# Fitting a nanobody to a helical face of a DUF190 domain-containing protein

How does a binder grip a helix whose exposed face offers mostly alanine, glycine and leucine, bordered by charged residues? This site on a DUF190 domain-containing protein presents a shallow nonpolar surface, and anything that covers it must also accommodate the polar groups nearby.

Target sequence: MRVSLLVFRLPSGTPNAEVGKFVKKLYGQATSSWGGKYTYRRPGLLDGVPHRKLLRGVVIVQRKDLAKVLAFLGEWKALVEVREIRPTVEDLQFLEKEPSAHGGGW

Starting nanobody (VHH): EVQLVESGGGLVQPGGSLRLSCAASGFTFKNAILSWVRQAPGKGLEWVATIVSVYNFRDYVDSVKGRFTISRDNAKKSLYLQMNSLRAEDTAVYYCAALQVGGKGGPEDRDYRGQGTLVTVSS

Predicted starting complex, target first:
């Protein structure tokens, strides 16, 4: 399995509202309604991609999925660095899971 | 209406070269992830190469690295595959493929494929 590390951020000066929208569109968002009686999750791009989030703006994916993530980041004009890495056993455990239809079990 | 039309296939001897073209219409070309895939006789589809319009990203299956070059021209809405040092095992129908990633307010991912162009590498 070939594995890529992405390190990314939005350009300096990006409005906070736009940063928030980017984060929700990429990572997904938990949403509550009716005073917290119901909790729903709106899926992000990465909910459909096997990945491991190490930190905000630092994500590991399989090389085969790299183009999809890069296309998304490019639409947001993100600054991106990419490296091929030797994955740990723990990294492989995250990457071998099927993408969650349940938004990561939240 | 989305259309992807491949051309440039043909019969070529081992060691020869061909340049495949794919003309695209009916979608936002510059935002699409573009790929070549191929199907050898009696085999499944094999991914060959992918190009993204940002970050200078190009990727190839190992068997064609150093021999094949993927490129795109956004103004002409065209995708290309330059194939050099062709081998018998490169014989296949070559398909142009496009993936529109669901993003900023767009629908789900949309995947398109042309009808293919035949490349035959034979003495």
């Amino acid at each position: 399995m070939r594995v890529s590390l992405l390190v990314f951020r939005l350009p300096s000066g990006t409005p906070n509202a736009e940063v928030g929208k980017f984060v929700k569109k990429l990572y997904g968002q938990a949403t509550s309604s009716w005073g917290g009686k119901y909790t729903y999750r709106r899926p992000g791009l990465l909910d459909g991609v096997p990945h491991r989030k190490l930190l905000r703006g630092v994500v590991i994916v399989q090389r085969k999925d790299l183009a999809k993530v890069l296309a998304f980041l490019g639409e947001w004009k993100a600054l991106v660095e990419v490296r091929e890495i030797r994955p740990t056993v723990e990294d492989l455990q995250f990457l071998e899971k099927e993408p969650s239809a349940h938004g990561g079990g939240w | 209406e989305v259309q992807l039309v491949e051309s440039g296939g043909g019969l070529v001897q081992p060691g020869g070269s061909l340049r495949l073209s794919c003309a695209a219409s009916g979608f936002t070309f510059k935002n699409a992830i573009l790929s070549w895939v191929r199907q050898a006789p009696g085999k499944g589809l094999e991914w060959v190469a992918t190009i993204v319009s940002v970050y200078n990203f190009r990727d190839y299956v190992d068997s064609v690295k150093g021999r094949f070059t993927i490129s795109r021209d956004n103004a002409k809405k065209s995708l290309y595959l330059q194939m050099n040092s062709l081998r018998a095992e490169d014989t296949a129908v070559y398909y142009c493929a496009a993936l529109q990633v669901g993003g900023k307010g767009g629908p789900e991912d949309r995947d398109y494929r042309g009808q293919g162009t035949l490349v035959t590498v034979s003495s």

All structures here are modelled, and the effects on binding are computed estimates that no experiment has tested. Numbering runs sequentially along each chain rather than following an antibody scheme.

At the start, binder I33 in CDR1 and V52, V54, Y55 and F57 in CDR2 lie along the target helix between L66 and G74. Binder D59 and D109 form salt bridges with target R63 and K68, respectively. Every replacement is in the binder, and each mutant is built from and compared with the incumbent, the best design so far.

## Q100L+G105D

Q100L+G105D leaves predicted binding about the same. In CDR3, neither glutamine nor leucine at position 100 holds a steady target contact. Binder G105 grazes target K25, but the aspartate forms no lasting pair with that lysine despite its opposite charge. The starting design remains the incumbent.

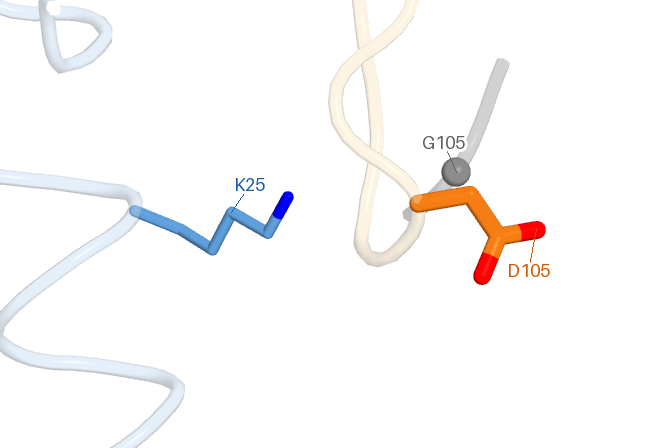
G105D near target K25, with the old side chain in gray, the new one in orange and target residues in blue. In every panel, a dashed line is a polar contact in that particular model; only those that persist from model to model count as bonds in the text.

## V54L+F57M

V54L+F57M is a far poorer predicted binder and is set aside. In the incumbent, binder V54 rests on target G74, while the F57 ring covers target L66, A67 and L70. The mutant cannot be placed reliably. Both replacements remain hydrophobic, which suggests that shape matters at one or both positions.

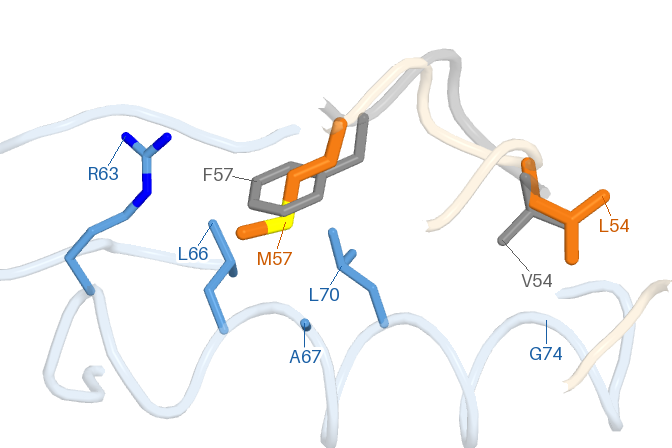
V54L+F57M beside target R63, L66, A67, L70 and G74.

## Y55H

Y55H is expected to reduce affinity sharply. Binder Y55 lies against target L70, L73, G74 and V80 and hydrogen-bonds to the backbone of L73, G74 and A78. With histidine, no convincing complex emerges. The shorter, more polar side chain probably cannot reproduce that combination of reach and packing, and tyrosine stays.

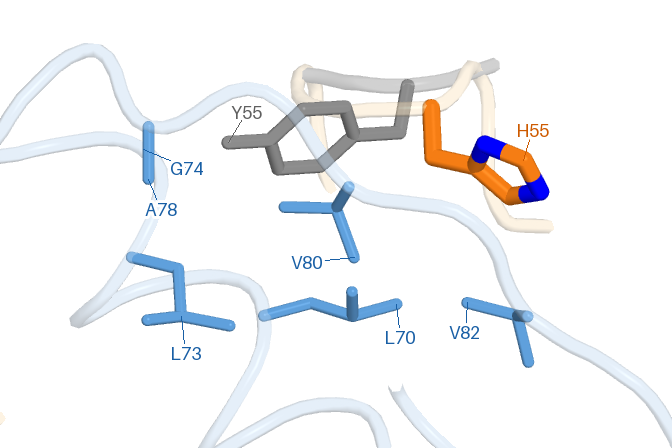
Y55H among target L70, L73, G74, A78, V80 and V82.

## N31L

N31L makes little difference to the modelled interface and is not kept. Binder N31, in CDR1, only brushes target E75, and leucine finds no steady partner. Little is given up, and the added nonpolar surface goes unused.

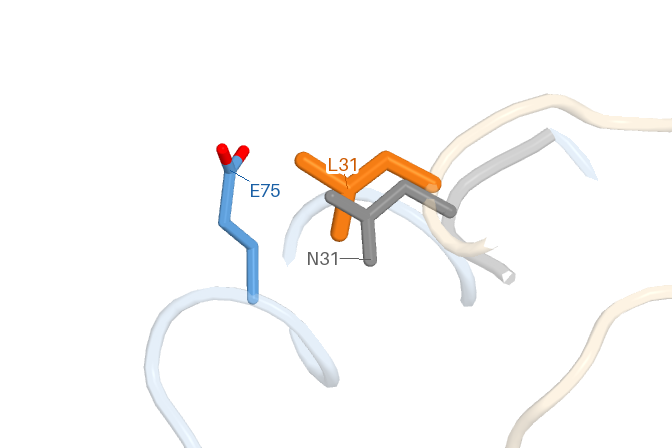
N31L next to target E75.

## V52L+G105D

With V52L+G105D, the modelled interface improves. Binder L52 keeps valine's contacts with target A67 and A71 and also reaches L70, although binder Y55 loses its packing against target L73. Binder D105 again has no stable partner. Fuller coverage of the helix by leucine is a plausible explanation, but neither replacement is tested alone. Both enter the new incumbent.

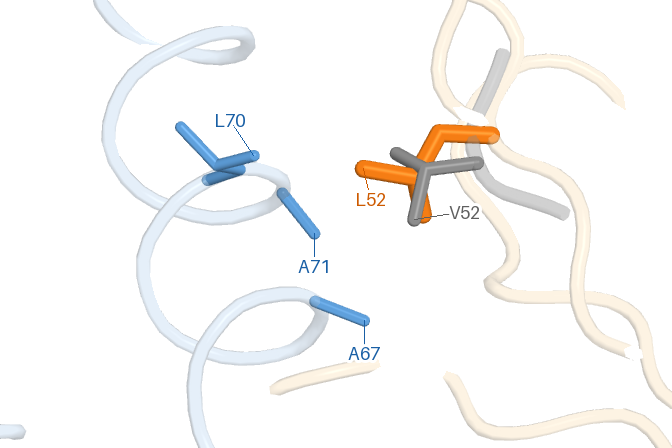
V52L against target A67, L70 and A71.

## I33V+F57N

I33V+F57N is expected to hurt severely and is dropped. The incumbent's I33 touches target A71, and its F57 spans target L66, A67 and L70, whereas the mutant has no dependable placement. A small amide seems a poor substitute for a ring on this nonpolar patch, though this pair alone cannot assign the blame.

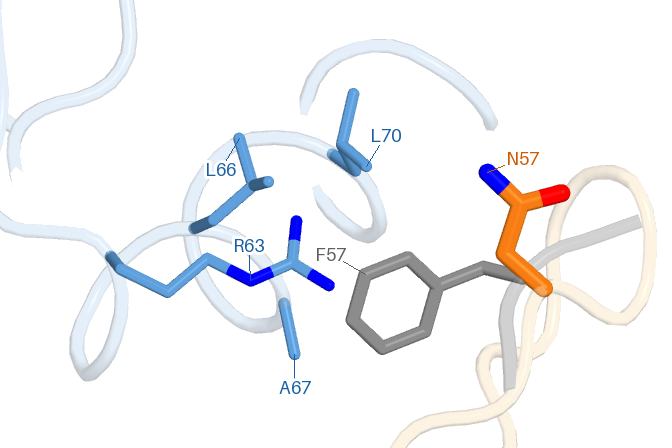
F57N laid onto the earlier design's pose, with target R63, L66, A67 and L70.

## I33T+L52K

Predicted affinity falls steeply with I33T+L52K, so the incumbent stands. Binder I33 and L52 share target A71, and L52 also covers target A67 and L70. The mutant's binding geometry is uncertain, but burying a hydroxyl and a charge here would probably cost hydration without supplying polar partners.

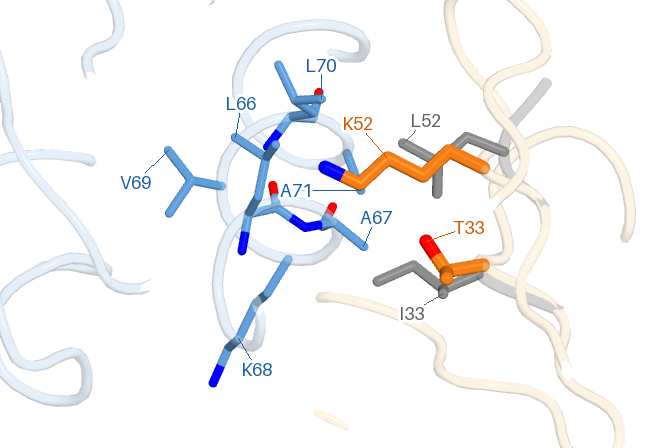
I33T+L52K superimposed on the earlier design's pose, along target L66 through A71.

## F57I+V101I

F57I+V101I gives a much poorer predicted binder, and neither replacement is retained. Beforehand, binder F57 covers target L66, A67 and L70, and binder V101 leans on target K68. Afterward, the model settles on no trustworthy arrangement. Branched isoleucine may lack the ring's broad surface, although added bulk at position 101 could also contribute.

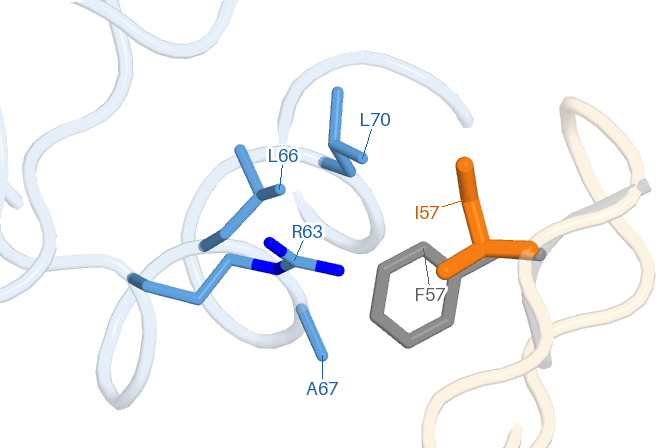
F57I facing target R63, L66, A67 and L70.

## I33V

On its own, I33V is expected to help and is carried forward. The smaller side chain contacts target A67 instead of A71. In CDR3, the binder's G103 backbone gains a hydrogen bond to target K25, and binder K104 now lies against target E75 and bonds to its backbone. Trimming one carbon may let the nanobody seat differently. This result also points to F57N as the damaging part of I33V+F57N.

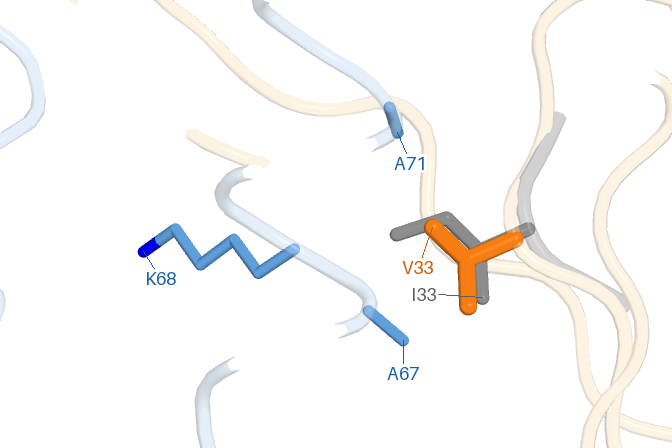
I33V beside target A67, K68 and A71.

## L52F+F57T

The modelled interface deteriorates badly with L52F+F57T, which is discarded. Binder L52 and F57 meet over target A67 and L70 in the incumbent, but the mutant's contacts cannot be read reliably. Phenylalanine might crowd position 52, threonine might leave the patch under position 57 uncovered, or both.

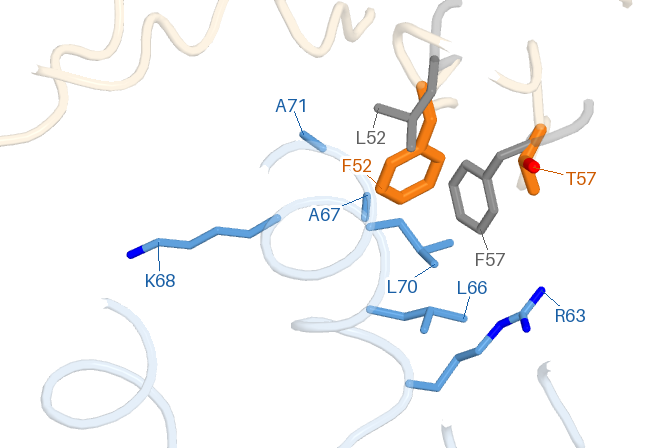
L52F+F57T laid onto the earlier design's pose, near target L66, A67, L70 and A71.

## V54K

V54K is expected to reduce affinity, so valine stays. Lysine still touches target G74, as valine does, but the hydrogen bond from binder G103 to target K25 disappears. The local contacts do not explain the decline, though holding a charge near the helix without a partner may be costly.

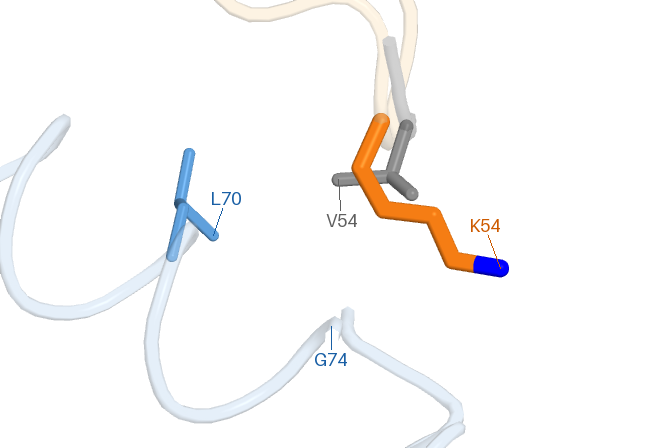
V54K alongside target L70 and G74.

## Y55F+D59E

Y55F+D59E is a far poorer predicted binder and is not adopted. Binder F55 preserves the packing against target L70, G74 and V80, and binder E59 preserves the salt bridge to target R63. What vanishes is the hydrogen bonding to the target backbone at L73, G74 and A78. The missing tyrosine hydroxyl is the likely cause, although a cost from D59E cannot be excluded.

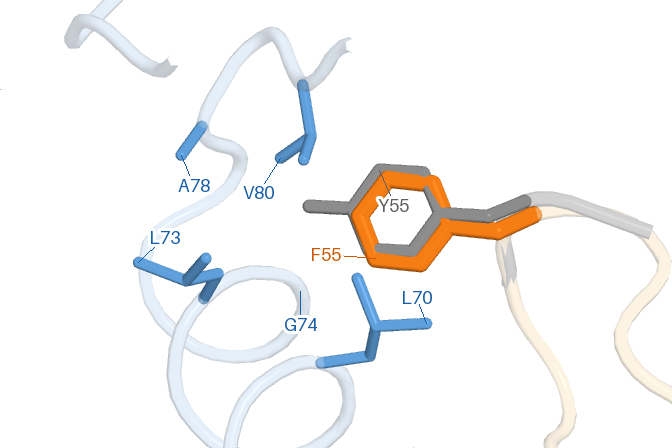
Y55F with target L70, L73, G74, A78 and V80.

## N31H+Y55W

N31H+Y55W is expected to hurt greatly, leaving the incumbent in place. Binder H31 gives up the contact that N31 now makes with target E75. Tryptophan touches target L70, L73, G74 and V80 but lacks tyrosine's backbone hydrogen bonds. Binder V54 also leaves target G74, and binder G103 and K104 lose their hydrogen bonds. A new contact between binder V101 and target F72 apparently cannot compensate.

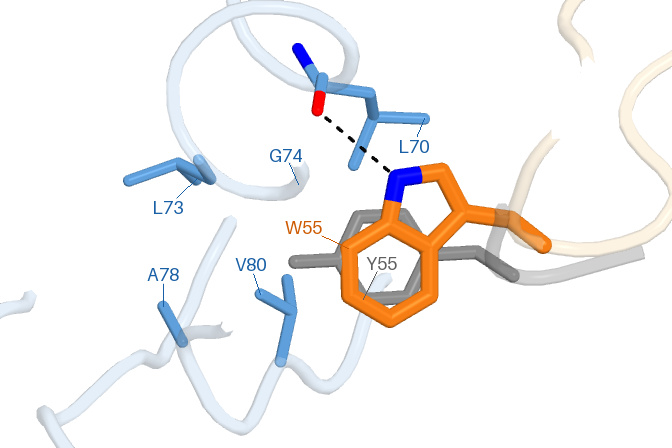
Y55W amid target L70, L73, G74, A78 and V80.

## Y55G

With Y55G, predicted binding is far weaker, and the incumbent is unchanged. Glycine removes both the ring that meets target L70, G74 and V80 and the hydroxyl, leaving no credible docked arrangement. Histidine, phenylalanine, tryptophan and glycine all lack that hydroxyl, consistent with a specific need for tyrosine.

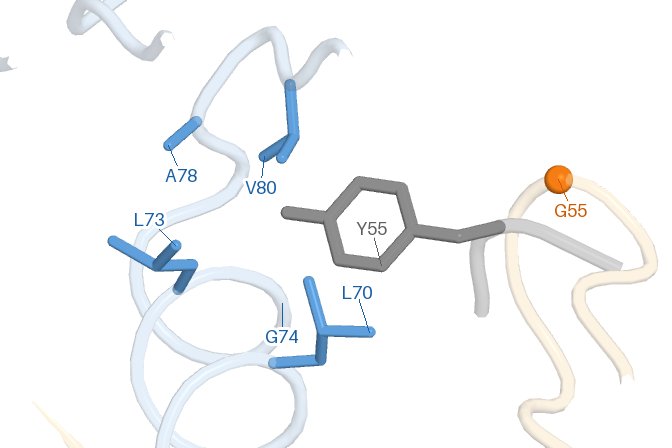
Y55G opposite target L70, L73, G74, A78 and V80.

## V101M+D109W

V101M+D109W is expected to bind about as well as the incumbent and is not carried forward. The pose shifts, and binder M101 moves from target K68 to F72 and E75. Binder W109 trades the salt bridge for packing against target L45 and K68, while binder P107 gains target G44 and L45. However, binder G103 loses its bond to target K25, and binder K104 lets go of target E75. New packing seems roughly to offset the lost interactions.

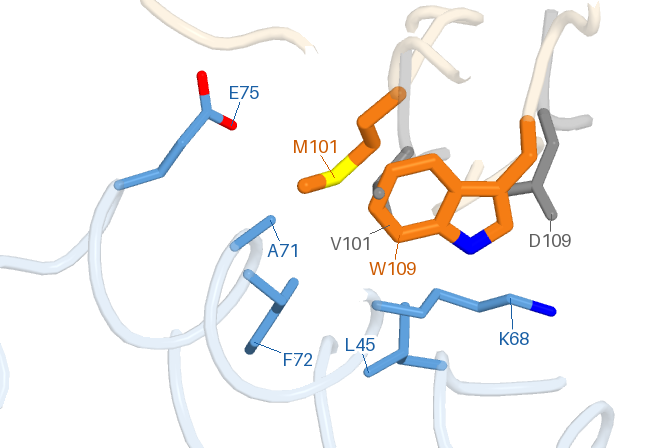
V101M+D109W with target L45, K68, A71, F72 and E75.

## N31L+G106Q

N31L+G106Q is a better predicted binder and becomes the incumbent. The contacts do not explain why. Binder L31 only skims target E75, where asparagine sits more closely, and position 106 in CDR3 has no steady partner before or after. The bond from binder G103 to target K25 is lost, so it appears dispensable. N31L alone is neutral in the starting design, but the background differs here, so G106Q cannot take sole credit.

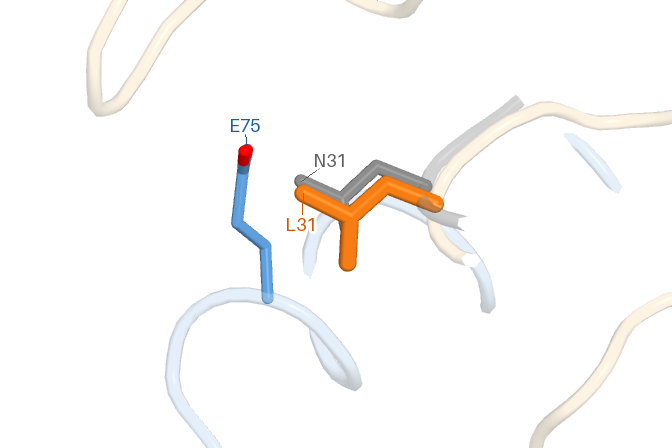
N31L near target E75.

## The design with N31L+I33V+V52L+G105D+G106Q

This last incumbent is the best overall. It is a far better predicted binder than the starting nanobody, and its interface is modelled with confidence.

Final nanobody: EVQLVESGGGLVQPGGSLRLSCAASGFTFKLAVLSWVRQAPGKGLEWVATILSVYNFRDYVDSVKGRFTISRDNAKKSLYLQMNSLRAEDTAVYYCAALQVGGKDQPEDRDYRGQGTLVTVSS

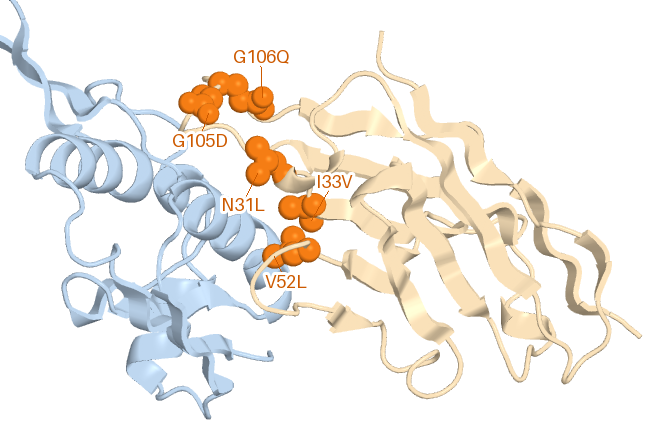
The whole final complex, with the target in pale blue, the binder in pale orange and side chains that differ from the start as orange spheres.

## What this target wants from a binder

The predictions favor a closely fitted, largely nonpolar CDR2. Binder L52 and F57 cover the target patch formed by L66, A67, L70 and A71, while binder Y55 combines ring packing with hydrogen bonds to the backbone near the helix end. Valine is preferred to isoleucine at binder position 33 and to lysine at position 54.

Around this core, the favored design pairs binder D59 with target R63 and binder D109 with target K68, although a more hydrophobic CDR3 alternative fares similarly. Binder L99 and V101 also rest against target K68, and binder K104 engages target E75 and W76. Like charges remain close between binder K65 and target R2, and between binder D105 and target E75, at an unknown cost.

The predictions argue against replacing binder Y55 or putting polar side chains on the nonpolar patch. Every mutant lacking F57 also fares much worse, though each carries a second replacement. Overall, they favor modest adjustments of aliphatic size around those two retained aromatic residues.